The target is a restriction endonuclease domain-containing protein from Leeia, and the sequence shown may be just one domain of it.

Target sequence: MRNPNTDILHVLERSDMIQFNGEYARPDFLYVPAEDEPSHPDDVVLEISVADDEVDFTLSELENAKPLGEGSYLLEDRGLLRCLSSAILH

The site spans strands at Pro27–Tyr31, Val45–Ser49 and Glu54–Asp56, the loop between the first two, and a helical stretch at Leu12–Arg14. It mixes acidic side chains with hydrophobic ones. The binder is a 125-residue nanobody, numbered sequentially rather than by an antibody scheme.

Starting nanobody: EVQLVESGGGLVQPGGSLRLSCAASGVTFSNSAMGWFRQAPGKGREFVATHYDLRSGDRTNYADSVKGRFTISRDNAGNSVYLQMNSLRAEDTAVYYCLFRNLRRDVPEEEYEYWGQGTQVTVSS

Predicted starting complex, target first:
Amino acid sequence: MRNPNTDILHVLERSDMIQFNGEYARPDFLYVPAEDEPSHPDDVVLEISVADDEVDFTLSELENAKPLGEGSYLLEDRGLLRCLSSAILH
Amino acid sequence: EVQLVESGGGLVQPGGSLRLSCAASGVTFSNSAMGWFRQAPGKGREFVATHYDLRSGDRTNYADSVKGRFTISRDNAGNSVYLQMNSLRAEDTAVYYCLFRNLRRDVPEEEYEYWGQGTQVTVSS
Repeated sequence: MRNPNTDILHVLERSDMIQFNGEYARPDFLYVPAEDEPSHPDDVVLEISVADDEVDFTLSELENAKPLGEGSYLLEDRGLLRCLSSAILH
Repeated sequence: EVQLVESGGGLVQPGGSLRLSCAASGVTFSNSAMGWFRQAPGKGREFVATHYDLRSGDRTNYADSVKGRFTISRDNAGNSVYLQMNSLRAEDTAVYYCLFRNLRRDVPEEEYEYWGQGTQVTVSS
């Protein structure tokens, strides 16, 4: 169930570092719909670079993420995504 | 430096039409969203319409309150977005703000979002 205050997209907007399945990456592209804006589940809304590969995520994949706490999310069939800040990583 | 200049606001009777324009300078139109928000007296700013360029293609979105009456479009050559407003109602009275969002994240955070100064639309008989 989508909640703008706890939604992974809101957390991603405030993150400058991502860990995807244990690999550090930075978001290259991010679109977060406005709170009252209709959304399109098949749109690619997040792109990250992991090593030399580009990885894309649709809105539905991110909306269906299960929060695990502390900025971590389980994406069904995709794995673990952690939203981090490079300023404080201890 | 990015600048957004709105035009086309004014006074119109109920059922009438207006066309708002927003010219953006200093921006790259690809990988961006442009759109319109509005704020009536005593209310928060509310979403009206967005045209955005995603990796999966171009999209347009409308608030339910304006769907079927308002149409957003863009000028591919001119870095402009337009809002055609038809069948205007008194409740459409507001200051309309143009918004530009950079969807790229390889730029500094201060370059993510820009707002215009607003243009007044008044629907009154």

Every structure and outcome here comes from computation, and none from a laboratory measurement. Mutations are always in the binder, and each mutant is compared with the parent sequence, the best design up to that point.

## Position 50

Q: What happens when T50H puts a ring in place of a small CDR2 side chain?

A: Binding is predicted to weaken. Thr50 only grazes the target's Glu37, and with histidine no reliable pose emerges. The ring may be too bulky, but the contacts cannot confirm that.

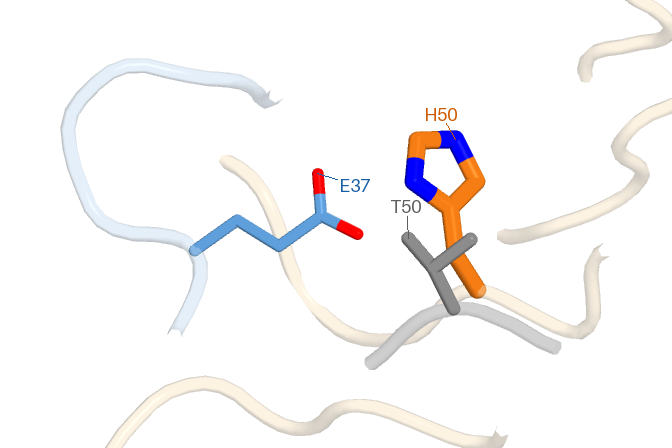
T50H near target Glu37, with the old side chain gray, the new one orange and target residues blue. Dashes in these pictures mark polar contacts in a single prediction; the text follows the consensus of the predictions, so the two can differ.

## Position 106

Q: How does D106K, a charge reversal in CDR3, fare?

A: It comes out level in the prediction. Asp106 hardly reaches the target's Asp28, whereas lysine packs against it and forms a salt bridge. An exposed ion pair may gain little over contact with water. The parent sequence stays.

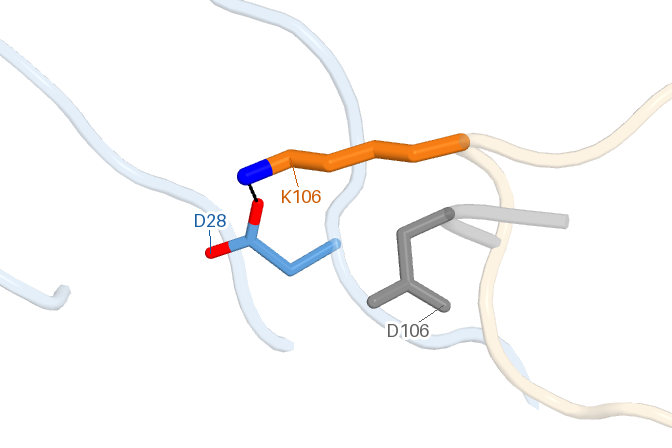
D106K beside target Asp28.

## Position 55

Q: What follows when R55S shortens a CDR2 arginine?

A: Predicted binding is about unchanged, and Arg55 stays. Arginine packs on the target's Val44 and forms a salt bridge with Glu47. Serine hydrogen-bonds to the same glutamate, which may be compensation enough in this pose.

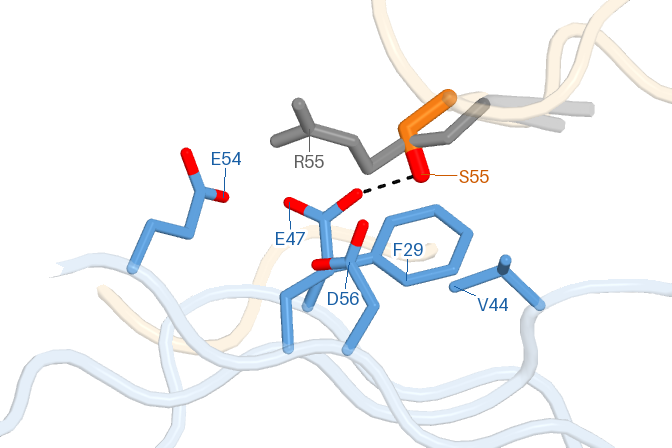
R55S with target Phe29, Val44, Glu47, Glu54 and Asp56.

## Positions 101 and 103

Q: What do R101M and L103F do together in CDR3?

A: The modelled interface deteriorates, leaving no dependable pose. In the parent sequence, Arg101 brushes the target's Val32, while Leu103 packs on Phe29 and Tyr31 and makes a backbone hydrogen bond with Leu30. Disturbing that pairing could be costly, but either mutation might be responsible.

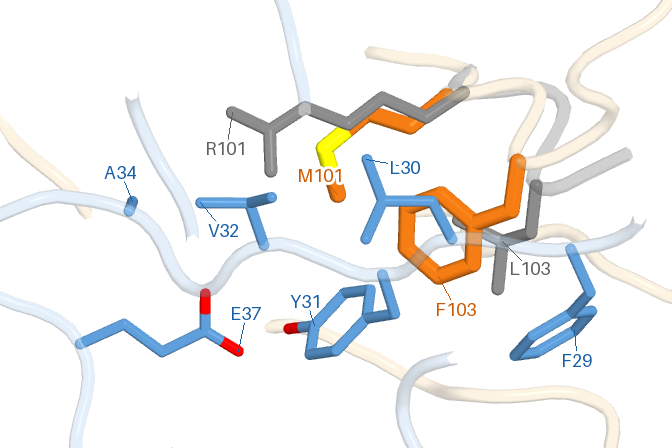
R101M and L103F laid onto the earlier pose, near target Phe29, Leu30, Tyr31 and Val32.

## Position 104

Q: What is the effect of R104A, which trims a CDR3 side chain to a methyl group?

A: It is predicted to strengthen binding greatly. Arg104 scarcely meets the target's Asp28, but alanine packs on Phe29. The binder's Ala33 gains packing on target Tyr31, and its Leu54 moves from Tyr31 and Asp43 to Val44 and Glu47. The benefit may lie in this wider resettling. R104A enters the parent sequence.

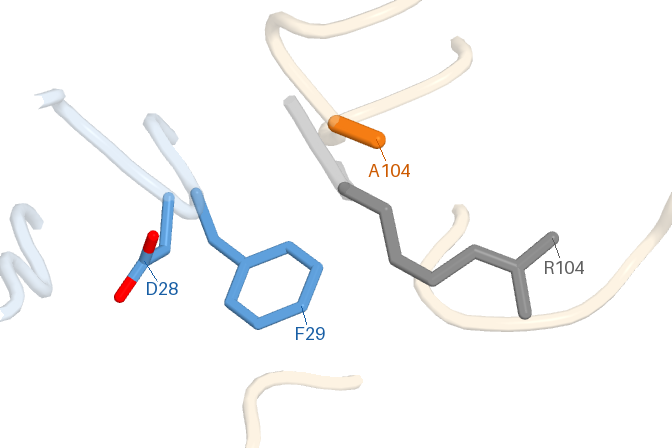
R104A with target Asp28 and Phe29.

## Positions 55 and 112

Q: How does the binder respond to R55E in CDR2 with Y112R in CDR3?

A: This mutant falls far behind in the prediction and has no trustworthy pose. In the current parent sequence, Arg55 forms salt bridges with the target's Asp28, Glu47, Glu54 and Asp56, while Tyr112 makes no lasting contact. Repulsion of glutamate by that acidic cluster is a likely cause, though the pair does not isolate it.

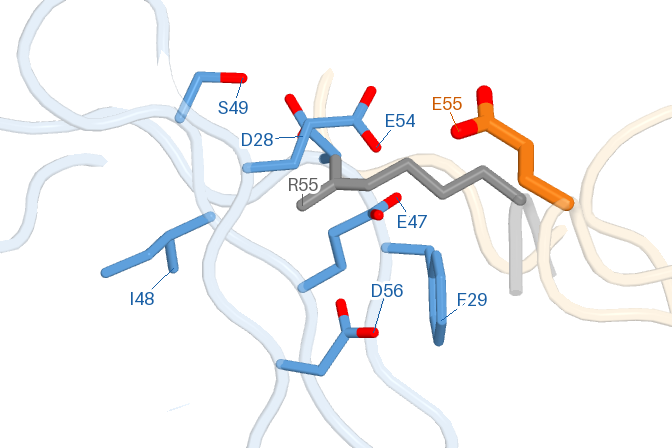
R55E among target Asp28, Glu47, Glu54 and Asp56.

## Positions 31 and 55

Q: What about N31G in CDR1 with R55K, which retains the positive charge?

A: The modelled interface deteriorates sharply. Glycine gives up most of Asn31's packing on the target's Phe29. Lysine keeps the salt bridge to Asp28 but loses those to Glu47, Glu54 and Asp56, along with the hydrogen bond to Ile48's backbone. Arginine's broad guanidinium group can engage more partners, although either mutation could contribute to the loss.

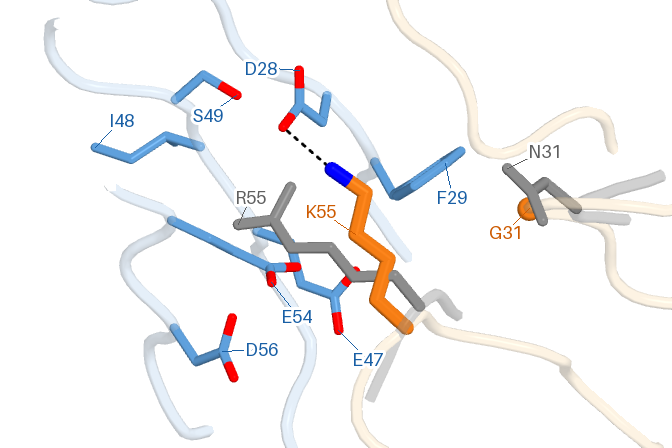
N31G and R55K with target Asp28, Phe29, Glu47, Glu54 and Asp56.

## Positions 109 and 112

Q: What comes of pairing E109F with Y112R, late in CDR3?

A: The pair comes out ahead in the prediction. Neither old residue holds a steady contact. Now Phe109 packs on the target's helical Glu13 and Arg14, and Arg112 hydrogen-bonds to the backbone of Glu13. The added contact and more positive charge may both suit this acidic target. The mutations share the credit and join the parent sequence.

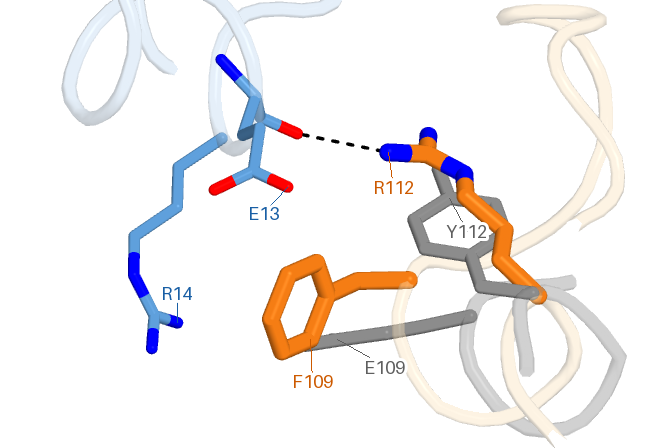
E109F and Y112R with target Glu13 and Arg14.

## Positions 31 and 52

Q: How do N31T in CDR1 and Y52L in CDR2 fare together?

A: They are predicted to weaken binding substantially. Thr31 still packs on the target's Phe29, and Leu52 on Tyr31, as their predecessors do. However, the binder's Leu54 loses target Val44 and Val45, and its Phe47 loses Ala34. The new shapes may unsettle neighbouring packing, with neither mutation singled out.

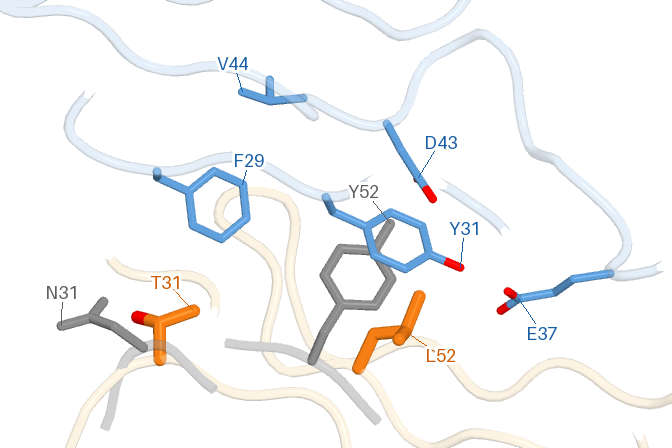
N31T and Y52L near target Phe29 and Tyr31.

## Position 54

Q: What does L54H, a polar ring for an aliphatic CDR2 residue, do?

A: The mutant trails far behind in the prediction. Leu54 packs on the target's Val44, Val45 and Glu47. Histidine trades Val45 for Phe29 and adds a hydrogen bond to Glu47, but the binder's Arg55 and Ser56 lose their backbone hydrogen bonds to that glutamate. The ring seems to disturb how the loop lies along the strand.

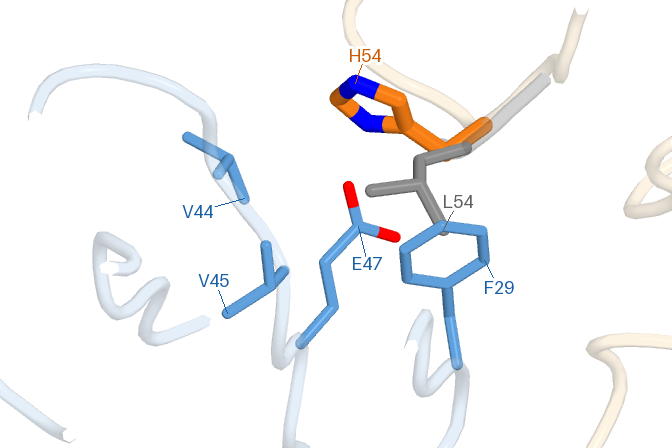
L54H with target Phe29, Val44, Val45 and Glu47.

## Position 109

Q: What changes with F109L, from aromatic to aliphatic?

A: Predicted binding hardly moves. Phe109 packs on the target's Glu13 and Arg14, while leucine only skims Glu13. The ring's packing therefore looks dispensable, although the parent sequence keeps it.

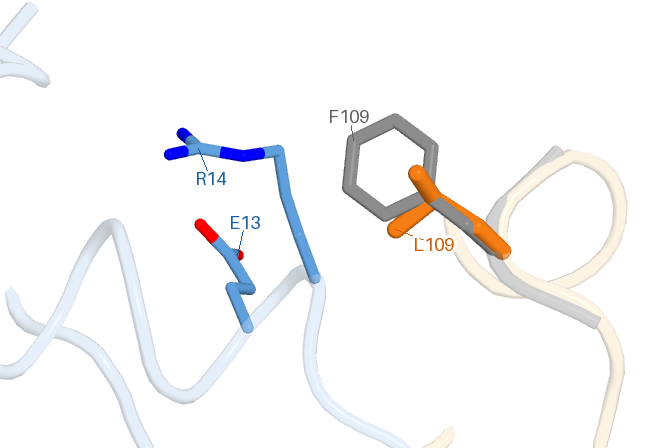
F109L beside target Glu13 and Arg14.

## Position 103

Q: How does L103S, a small polar substitution in CDR3, turn out?

A: The modelled interface deteriorates badly. Leu103 packs on the target's Leu30 and Tyr31 and pairs with Leu30 backbone to backbone. Serine contacts Asp28 instead, the pose shifts, and the binder's Leu54 leaves target Val44 and Val45. Leucine's hydrophobic fit probably holds the backbone pairing in place.

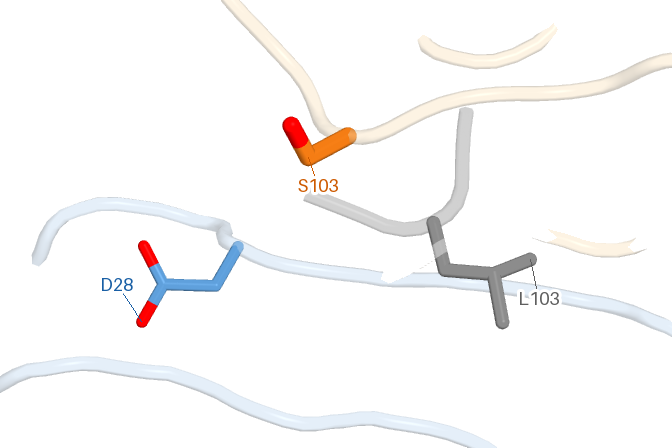
L103S near target Asp28, with the old binder laid onto the new pose.

## Position 54 again

Q: What happens with the larger ring of L54Y?

A: Binding is predicted to weaken. Like histidine, tyrosine keeps the target's Val44 and Glu47 but exchanges Val45 for Phe29. The binder's Asn31 and Arg55 both lose their packing on Phe29, and new hydrogen bonds elsewhere do not make up the difference. Branched leucine appears to fit this spot better than either flat ring.

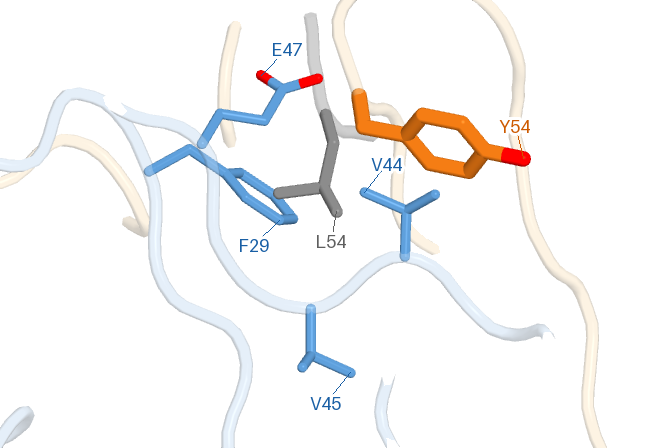
L54Y with target Phe29, Val44, Val45 and Glu47.

## Position 33

Q: What is the result of adding two methyl groups in CDR1 with A33V?

A: The prediction puts this mutant far behind. Both residues pack on the target's Tyr31, but with valine the binder's Leu103 loses its packing on target Leu30, and Phe109 loses Arg14. The extra bulk may nudge CDR3 out of position.

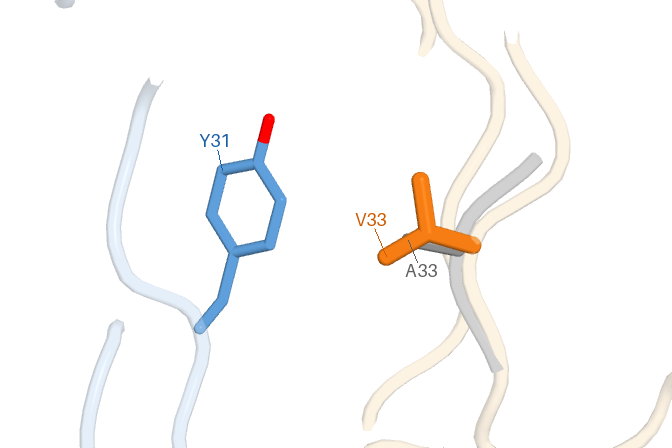
A33V against target Tyr31.

## Position 104 again

Q: What does A104R do, restoring the original arginine?

A: The two designs are roughly tied in the prediction, and alanine stays. Arginine now packs on the target's Phe29, just as alanine does. The large earlier gain from R104A thus seems to depend on context. Perhaps Phe109 and Arg112 now steady the pose, but the contacts do not settle this.

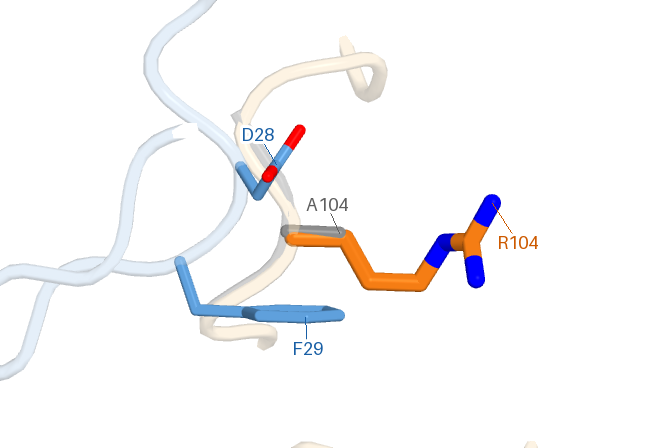
A104R with target Asp28 and Phe29.

## Position 55 again

Q: How does R55W, which offers bulk without charge, compare?

A: It comes out behind in the prediction. Tryptophan keeps packing on the target's Phe29, Glu47 and Glu54 and hydrogen-bonds to Glu54, but Arg55's salt bridges to Asp28, Glu54 and Asp56 disappear. Charge seems to matter in this pose. Serine is tolerated in the starting design, where arginine does not yet bridge this cluster.

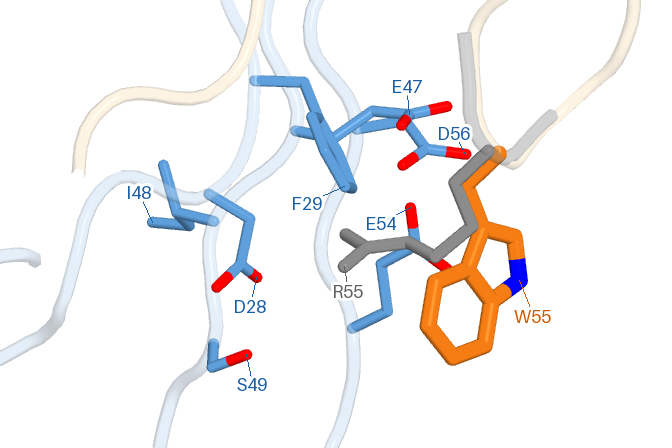
R55W among target Asp28, Phe29, Glu47, Glu54 and Asp56.

## Position 105

Q: What follows when R105F swaps a CDR3 charge for an aromatic ring?

A: The modelled interface improves. Phenylalanine preserves arginine's packing along the target's Pro27–Leu30 and its backbone hydrogen bond with Asp28. It gives up a hydrogen bond to Glu13's backbone but reaches Leu12 and Leu46. These leucines suggest a hydrophobic pocket better served by a nonpolar ring. R105F is carried into the parent sequence.

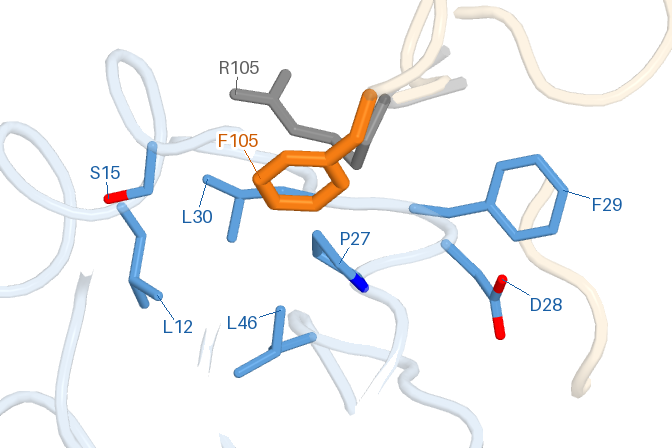
R105F with target Leu12, Pro27, Asp28, Phe29, Leu30 and Leu46.

## Positions 59 and 105

Q: What do R59S in CDR2 and F105E in CDR3 do in combination?

A: They are predicted to weaken binding severely, and no convincing pose remains. Serine cannot form Arg59's salt bridge with the target's Asp43. Glutamate would bring a negative charge into Phe105's hydrophobic surroundings, close to target Asp28. Either change could be damaging, and their effects cannot be separated.

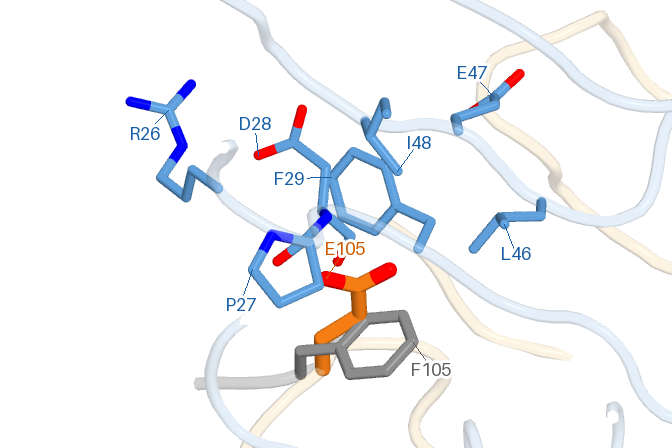
F105E laid onto the earlier pose, near target Pro27, Asp28, Phe29 and Leu46.

## Position 52

Q: What happens when Y52G removes a CDR2 side chain altogether?

A: The modelled interface deteriorates markedly. Tyr52 packs on the target's Tyr31, whereas glycine keeps no stable contact. The binder's Leu54 also loses target Val45, and Ala104 loses Phe29. Together with the mutant containing Y52L, this suggests that the ring supports neighbouring contacts as well as making its own.

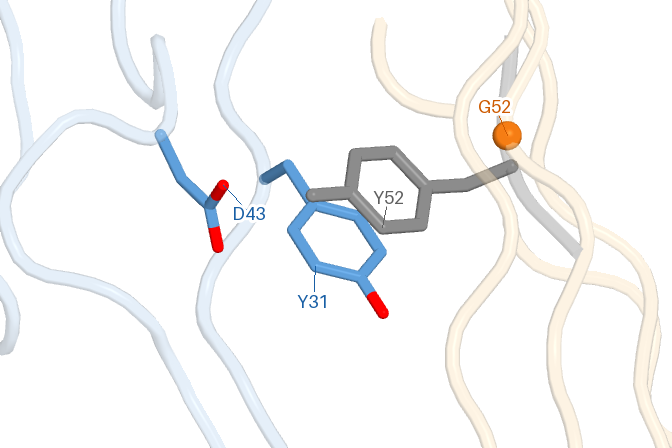
Y52G near target Tyr31 and Asp43.

## What this target wants

The best design carries R104A, R105F, E109F and Y112R. It comes out far ahead of the start in the prediction, with a confidently modelled interface.

Final nanobody: EVQLVESGGGLVQPGGSLRLSCAASGVTFSNSAMGWFRQAPGKGREFVATHYDLRSGDRTNYADSVKGRFTISRDNAGNSVYLQMNSLRAEDTAVYYCLFRNLAFDVPFEEREYWGQGTQVTVSS

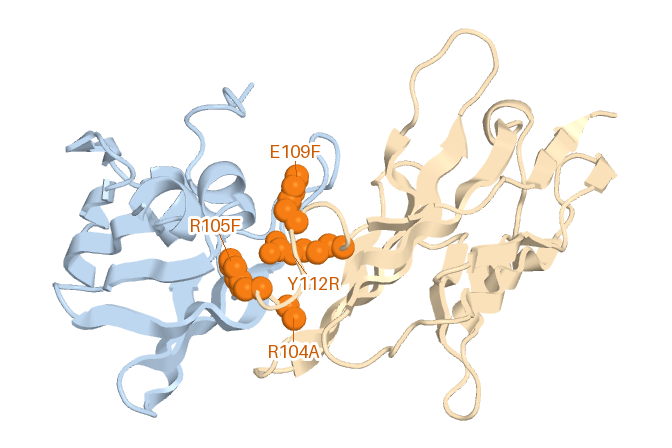
The final complex, with the target pale blue, the binder pale orange and side chains that differ from the start as orange spheres.

The predictions favor a CDR3 that pairs backbone to backbone with the target's Asp28 and Leu30, supported by leucine at binder position 103 and phenylalanine at 105. Around the target's Tyr31, they favor a small Ala33 and an aromatic Tyr52 on the binder. In CDR2, they favor Leu54 against target Val44 and Val45, and Arg55 facing Asp28, Glu54 and Asp56.

The binder's Phe109 and Arg112 help as a pair at the target's helix, though leucine serves about as well at 109. Position 104 accepts alanine or arginine once that pair is present. The binder's Arg59 and framework Phe47 and Asn61 contact the target's acidic loop, but none is tested alone.

The predictions argue against histidine at binder position 50, rings at 54, added bulk at 33, and stripping back the side chains at 52 or 103. Glutamate at 55 or 105 also looks unfavorable, though each is seen only alongside another mutation. Throughout, an added salt bridge or hydrogen bond is no guarantee of a predicted gain, especially when neighbouring contacts are lost.